# Fitting a nanobody to an ester cyclase

How does a protein grip a surface that is both greasy and charged? That was the problem posed by our target, an ester cyclase from the Terrabacteria group. At this site, methionines, leucines and a tryptophan lay among arginines and acidic residues. Burying the nonpolar groups releases ordered water, but burying a charge without a partner costs energy.

The target sequence, possibly a single domain of the protein, was: MIASADVSVVRQMIERAFNAGDLSAVDELLSPEAVDHQEQPGVNFPAHLKGVISMLRAAFPDLHFEIQHLMADGEIVAMNSVMTGTHLGPMRDLPATGRPVQVRHMHFVRVVEGRGTELWHLWDTPGLMRQLTAPAPV

The starting binder was a nanobody of 113 residues: DVQLVESGGGLVQPGGSLRLSCAASESFIGDAVMAWYRQGPGEQRELVAVISDDGGALYADSVKGRFTISRDNAKNMVYLLMSNLRPEDTAVYYCNRFFGEPWGQGTQVTVSS

Folding the sequences together gives this model.
Amino acid sequence: MIASADVSVVRQMIERAFNAGDLSAVDELLSPEAVDHQEQPGVNFPAHLKGVISMLRAAFPDLHFEIQHLMADGEIVAMNSVMTGTHLGPMRDLPATGRPVQVRHMHFVRVVEGRGTELWHLWDTPGLMRQLTAPAPV
Amino acid sequence: DVQLVESGGGLVQPGGSLRLSCAASESFIGDAVMAWYRQGPGEQRELVAVISDDGGALYADSVKGRFTISRDNAKNMVYLLMSNLRPEDTAVYYCNRFFGEPWGQGTQVTVSS
């Protein structure tokens, strides 16, 4: 029950915010004081996350996160997902390359009282850039 | 975590060349996607070039054909070779991981007409 409710927070974030572009889900599913451990102290994580989602959806209009694994141990929800998309829009002033991408993501989220409070994550940014910079197939 | 130090800036005439260097002192950067950014007077910081861990590079349209980003992983260094410089290239140039923070001091490039 608790583990099932906690994984639902993370699943909803993926489905509503990332896959459907509903940024109000970020405010619903995160604590206002939530932190991203991959950012410097003092960064407003909910606002930063909305900015990241917006940037990704602009760069990849067909953005989709497919959950591979999703589980909980205590307050920690662990998720492995694969991000797919086609680089059809600019990404921080990089022009669109037209390339399809598949990028692995790993997320650990602490969920307390039905809201995400902490995030630890890594995603395969070297793999992303290798896919965007690869020579055209011969 | 990684302190990045930019160097190699200076005053140059239009049409000139400079090579900027980016040194990491605290951790290996050879497995990271690295980038050069610049910020002109009164402007927002903009991406100039990005290099993948295997050496593939992408460039902003404003610098294509004139700038070359490169890396030397044995020395833990990233470079930006700037050729055919124009007054519009005047800016503080910063090196960072592509999505990274924080920012270093940068290195000033001034192209005087």

Numbering runs sequentially along each chain and follows no antibody scheme. Every structure here, and every effect on binding, came from computation rather than measurement. Each mutant was made from the best design so far and compared with it.

## Phe98 to Ile

Changing the binder's Phe98 to Ile was predicted to weaken binding. This CDR3 ring had rested against the target's Met91, Leu94 and Met129, while its backbone formed a hydrogen bond with Arg92. The mutant could not be placed reliably, so its contacts were unknown. A smaller, branched side chain probably could not cover the same nonpolar patch, and Phe98 stayed.

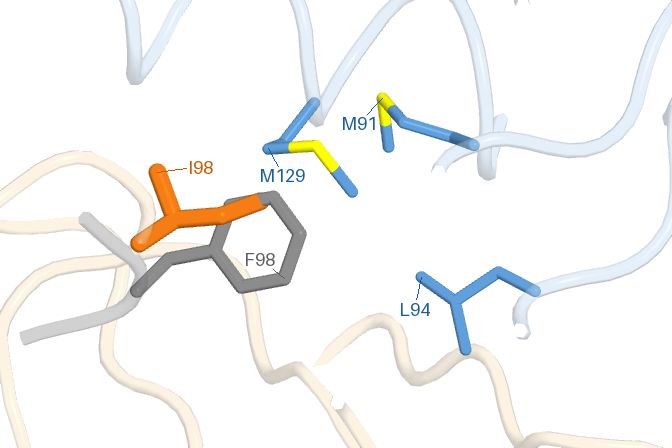
Phe98 to Ile is shown near the target's Met91, Leu94 and Met129, with the old side chain gray, the new one orange and target residues blue. The close-ups each come from a single predicted structure, whose polar contacts are dashed; some don't hold up in repeat predictions, and the text doesn't count them.

## Val50 to Asp

Computed binding fell sharply when Val50, in CDR2, became Asp. The valine had nestled against the target's Leu94 and Met129, and the mutant had no dependable binding geometry. A carboxylate there would presumably give up its water and find no compensating partner.

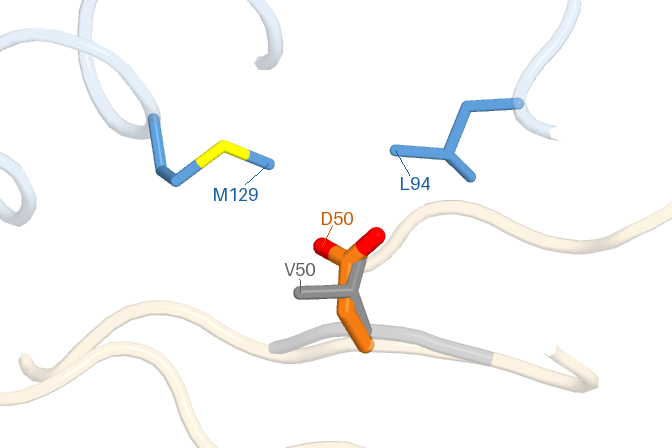
Val50 to Asp is laid onto the earlier design's pose, beside the target's Leu94 and Met129.

## Gly56 to Trp

Gly56 to Trp, also in CDR2, was strongly disfavored by the calculation. The glycine had only grazed the target's Thr133, and the mutant's placement was uncertain. A broad, rigid indole may have been hard to accommodate there, although such slight contact explained little.

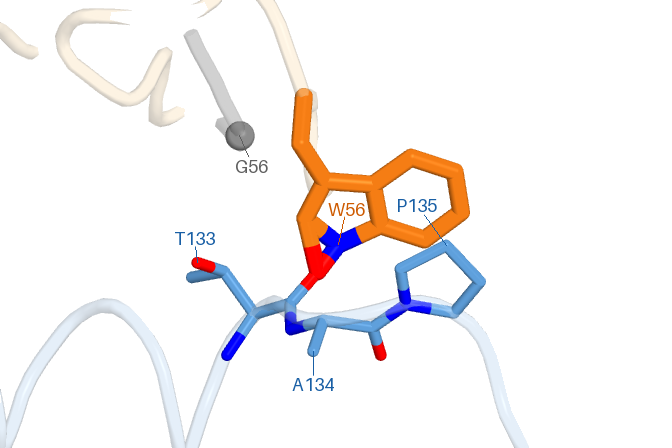
Gly56 to Trp is shown with the target's Thr133, Ala134 and Pro135.

## Asp53 to Ser and Tyr59 to Asn

Together, Asp53 to Ser and Tyr59 to Asn were expected to reduce affinity. In CDR2, Asp53 had formed a salt bridge with the target's Arg130, while Tyr59 had brushed Leu94 and Pro95. No trustworthy arrangement emerged for the mutant. Losing the charge pair was a plausible cost, but it could not be separated from losing the tyrosine.

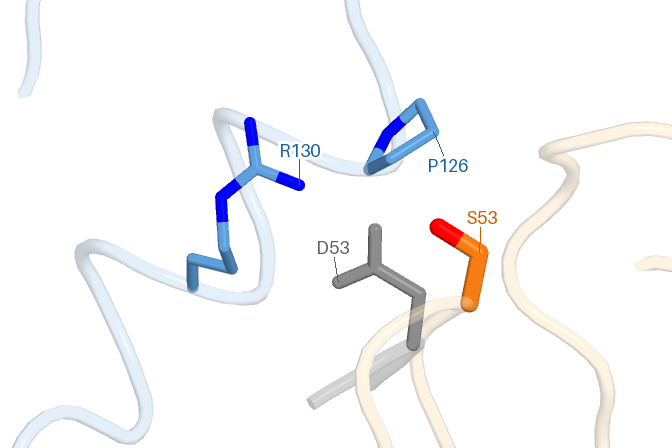
Asp53 to Ser is shown with the target's Pro126 and Arg130.

## Val50 to Leu and Gly56 to Asp

Pairing Val50 to Leu with Gly56 to Asp was predicted to weaken binding greatly. The model could not settle on a complex. Leucine kept the nonpolar character of position 50 but may have crowded the target's Leu94 and Met129, while aspartate introduced a charge near Thr133. Either could have been responsible.

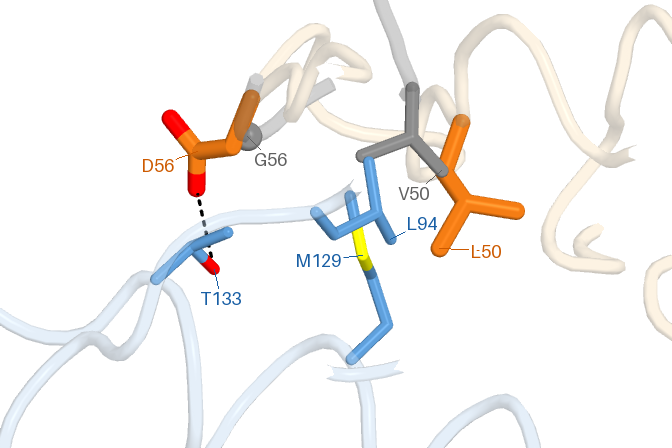
Val50 to Leu and Gly56 to Asp are shown with the target's Leu94, Met129 and Thr133.

## Asp54 to Glu and Gly56 to Lys

With Asp54 to Glu and Gly56 to Lys, computed binding was essentially unchanged. Asp54, in CDR2, had leaned against the target's Arg130, and the longer glutamate made a salt bridge with it. Lys56 found no lasting partner.

The nanobody also shifted. Its Leu47 gained the target's Asp93, and its Phe99 exchanged Arg92 for Met91 and Leu128, while its Val50 and Leu58 lost Met129 and Thr97, respectively. Gains and losses may have cancelled, and neither mutation was kept.

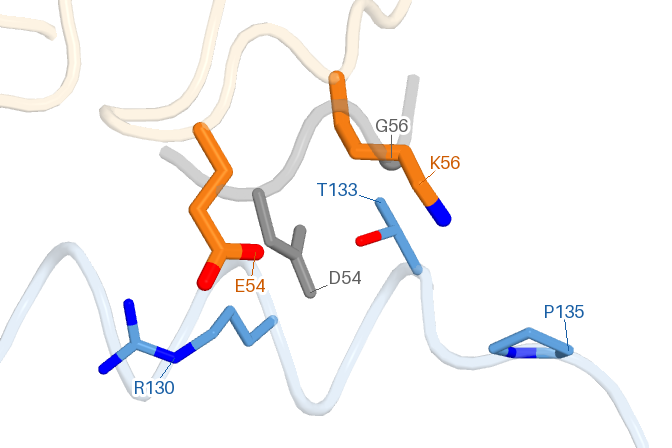
Asp54 to Glu and Gly56 to Lys are shown with the target's Arg130, Thr133 and Pro135.

## Ser52 to Thr and Gly56 to Arg

The calculation disfavored Ser52 to Thr combined with Gly56 to Arg. Ser52, in CDR2, had sat against the target's Met129, where an extra methyl group might not fit. Arginine added a long, charged side chain near Thr133. With no reliable model of the complex, this mutant alone could not tell us which mattered.

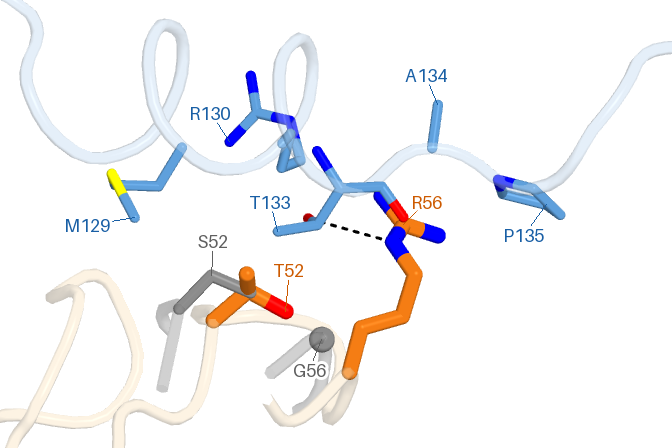
Gly56 to Arg and Ser52 to Thr are shown with the target's Met129, Arg130 and Thr133.

## Val50 to Tyr and Asp53 to Gln

Val50 to Tyr with Asp53 to Gln was expected to reduce affinity severely. The mutant's position on the target was unresolved. A large ring replaced the compact valine beside the target's Leu94 and Met129, and a neutral amide replaced the charge paired with Arg130. Every replacement of Val50 had now accompanied a steep predicted loss, suggesting a snug nonpolar space, although only aspartate was tested alone.

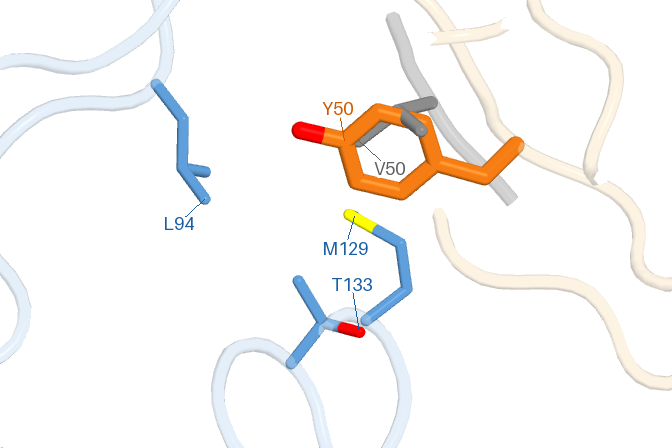
Val50 to Tyr is shown with the target's Leu94, Met129 and Thr133.

## Ser52 to Thr and Phe99 to Leu

Computed binding went down for Ser52 to Thr with Phe99 to Leu. Phe99, in CDR3, had lain against the target's Met55, Arg92, Trp123 and Thr125, and leucine offered no aromatic face to those neighbors. The mutant yielded no credible complex. Because both mutants containing Thr52 had fared poorly, crowding at the target's Met129 remained another possible cause.

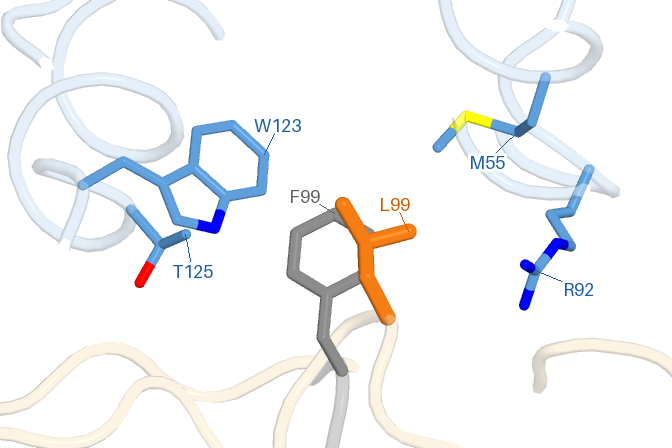
Phe99 to Leu is shown with the target's Met55, Arg92, Trp123 and Thr125.

## Asp53 to Pro and Leu58 to Glu

A large drop in predicted binding followed Asp53 to Pro with Leu58 to Glu. Leu58, in CDR2, had covered the target's Leu94, Thr97 and Thr133, so glutamate put a charge where hydrocarbon had been. Proline removed the partner of the target's Arg130 and constrained the loop. Both were plausible liabilities, but the mutant's geometry was too uncertain to distinguish them.

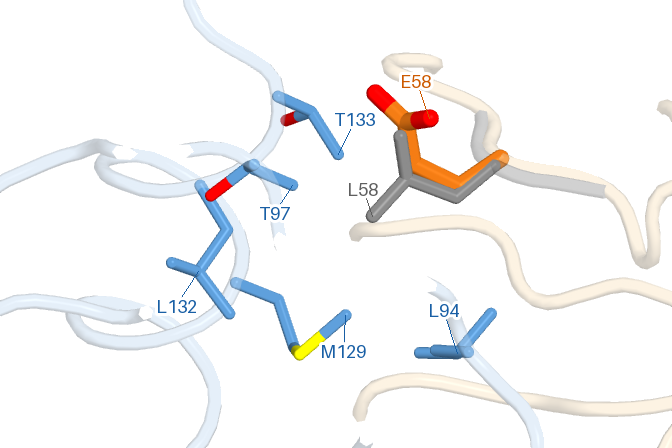
Leu58 to Glu is laid onto the earlier design's pose, among the target's Leu94, Thr97, Met129, Leu132 and Thr133.

## Gly30 to Ala and Asp31 to Asn

In CDR1, Gly30 to Ala and Asp31 to Asn left predicted affinity about where it was. Position 30 had no persistent target contact before or after, and position 31 just skimmed the target's Pro126 in both forms. Elsewhere, the binder's Phe99 picked up the target's Leu128. These modest changes were probably too peripheral to matter, and they were not retained.

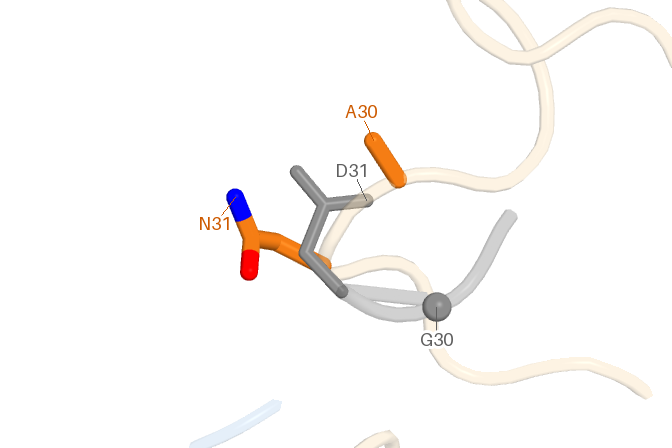
Asp31 to Asn and Gly30 to Ala are shown, with no target residue close enough to be drawn.

## Ser52 to Asp and Phe99 to Asn

Ser52 to Asp with Phe99 to Asn was heavily disfavored by the calculation. No convincing complex was found. One mutation brought a charge beside the target's Met129, and the other left a small polar amide where a ring had met Met55 and Trp123. Both plausibly spoiled nonpolar packing, in unknown shares.

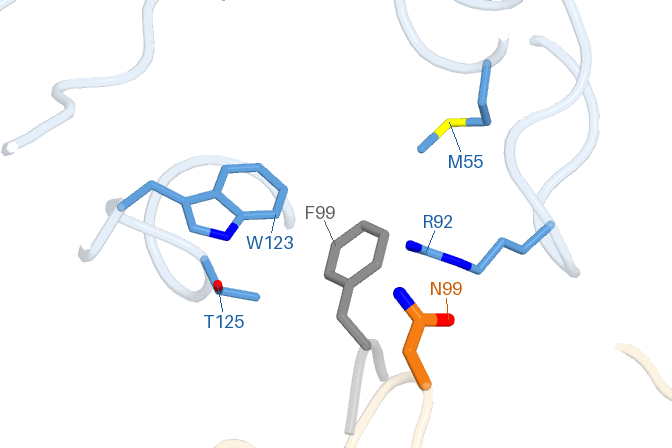
Phe99 to Asn is shown with the target's Met55, Arg92, Trp123 and Thr125.

## Asp54 to Glu and Gly100 to Ser

Asp54 to Glu with Gly100 to Ser was predicted to strengthen binding. Glu54 kept the contact with the target's Arg130 and added a salt bridge, presumably through its longer reach. Position 100, in CDR3, made no stable target contact with either residue. Meanwhile, the binder's Leu58 gained the target's Leu132, and its Glu101 no longer sat close to the like-charged Glu39.

Glu54 had also appeared in a mutant with no net effect, so the salt bridge could not take sole credit. Both mutations entered the best design so far.

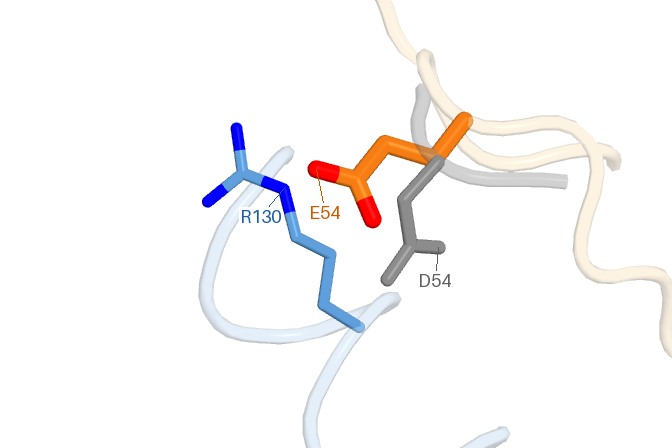
Asp54 to Glu is shown with the target's Arg130.

## Gly56 to Ser and Ser100 to Asp

Gly56 to Ser with Ser100 to Asp lowered computed binding. Ser56 made fuller contact with the target's Thr133 than glycine had, but Asp100 placed a negative charge near the target's Glu39. The binder's Asp53 also lost its salt bridge to Arg130, and its Phe98 lost the target's Met129. Repulsion was a reasonable suspect, though unproven, and both mutations were dropped.

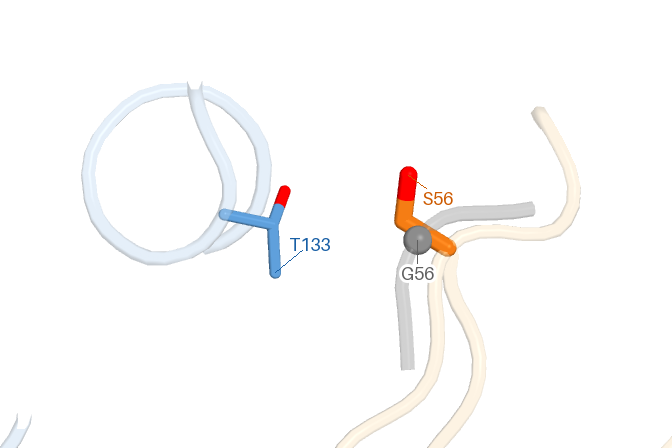
Gly56 to Ser is shown with the target's Thr133.

## Phe28 to Tyr and Gly56 to Arg

Phe28 to Tyr with Gly56 to Arg was expected to enhance affinity greatly. In CDR1, Phe28 had lacked a regular target contact, and Tyr28 only lightly touched the target's Gln40. Arg56 lay along the target's Arg130 and Thr133 and formed a hydrogen bond with the threonine. The binder's Ser100 also gained a hydrogen bond to Glu39. These gains evidently outweighed the loss of contacts from the binder's Asp53, Leu58 and Phe98 to Arg130, Thr97 and Met129, respectively.

Arginine's flexible stem and polar tip seemed suited to this helix surface. Yet it had fared poorly alongside Thr52, in a design lacking Glu54 and Ser100, so context probably mattered, and Tyr28 may have contributed. Both mutations were carried forward.

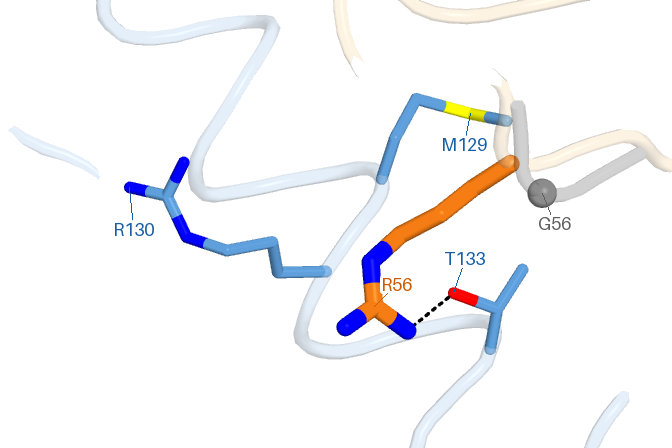
Gly56 to Arg is shown with the target's Met129, Arg130 and Thr133.

## Phe99 to Tyr

Computed binding went up with Phe99 to Tyr. The phenylalanine had by now been contacting the target's Met55, Trp123, Thr125 and Leu128. Tyrosine kept Trp123 and Thr125 and reached His121, giving up the others. The binder's Phe98 moved from the target's Arg92 to Met55, while its Glu46 and Arg56 gained Asp93 and Met129, respectively.

This mutation was made alone, so the predicted gain belonged to it, and it was kept. Unlike leucine or asparagine, tyrosine preserved the ring, and its hydroxyl may have suited the histidine's polar surroundings, although no hydrogen bond was identified.

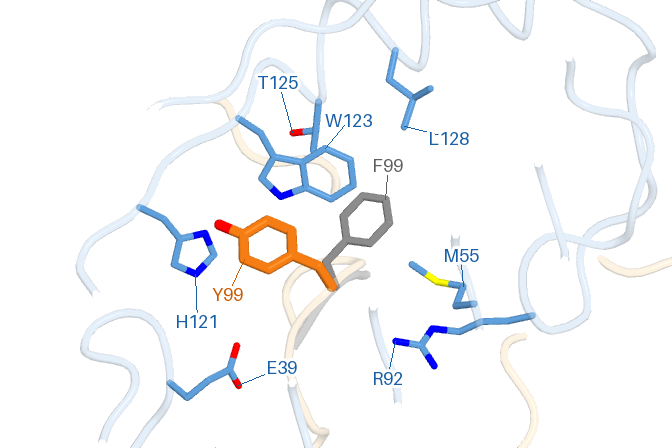
Phe99 to Tyr is shown with target residues including Met55, His121, Trp123, Thr125 and Leu128.

## What the target asked of a binder

The best design overall carried Phe28 to Tyr, Asp54 to Glu, Gly56 to Arg, Phe99 to Tyr and Gly100 to Ser. Its interface was modelled with confidence, and its predicted binding was far stronger than at the start.

Its sequence was: DVQLVESGGGLVQPGGSLRLSCAASESYIGDAVMAWYRQGPGEQRELVAVISDEGRALYADSVKGRFTISRDNAKNMVYLLMSNLRPEDTAVYYCNRFYSEPWGQGTQVTVSS

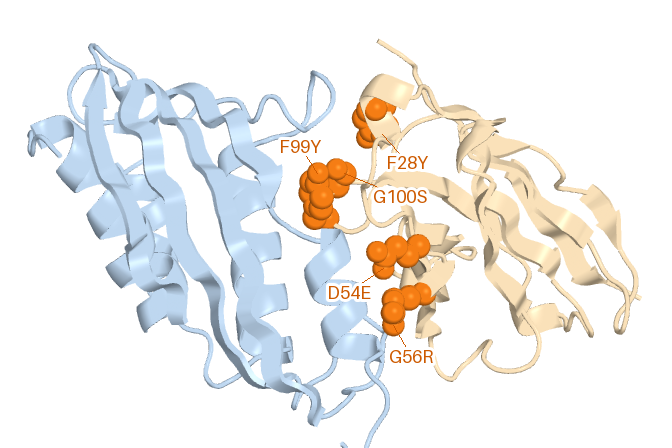
The final complex is shown with the target pale blue, the binder pale orange and the side chains that differ from the start as orange spheres.

The predictions favored a close-fitting nonpolar center. The binder's Val33, Leu47, Val50 and Leu58, with the small Ser52, covered the patch around the target's Leu94 and Met129. They also favored aromatic rings in CDR3, with Phe98 against the target's Met55 and Met91, and Tyr99 against His121 and Trp123.

Around that center, the favored designs matched polar groups to partners. The binder's Glu54 paired with Arg130, its Arg56 bonded to Thr133, and its Ser100 bonded to Glu39. In the final model, the binder's Arg97 and Glu101 added hydrogen bonds to the backbone of Gln38 and to His48, respectively.

The clearest things to avoid, by these predictions, were aspartate at binder position 50, tryptophan at 56 and isoleucine at 98. With less certainty, because the mutations came in pairs, the calculations also argued against enlarging Val50 or Ser52, replacing Asp53, charging position 58, removing the ring at 99, or putting an acid at 100 beside the target's Glu39.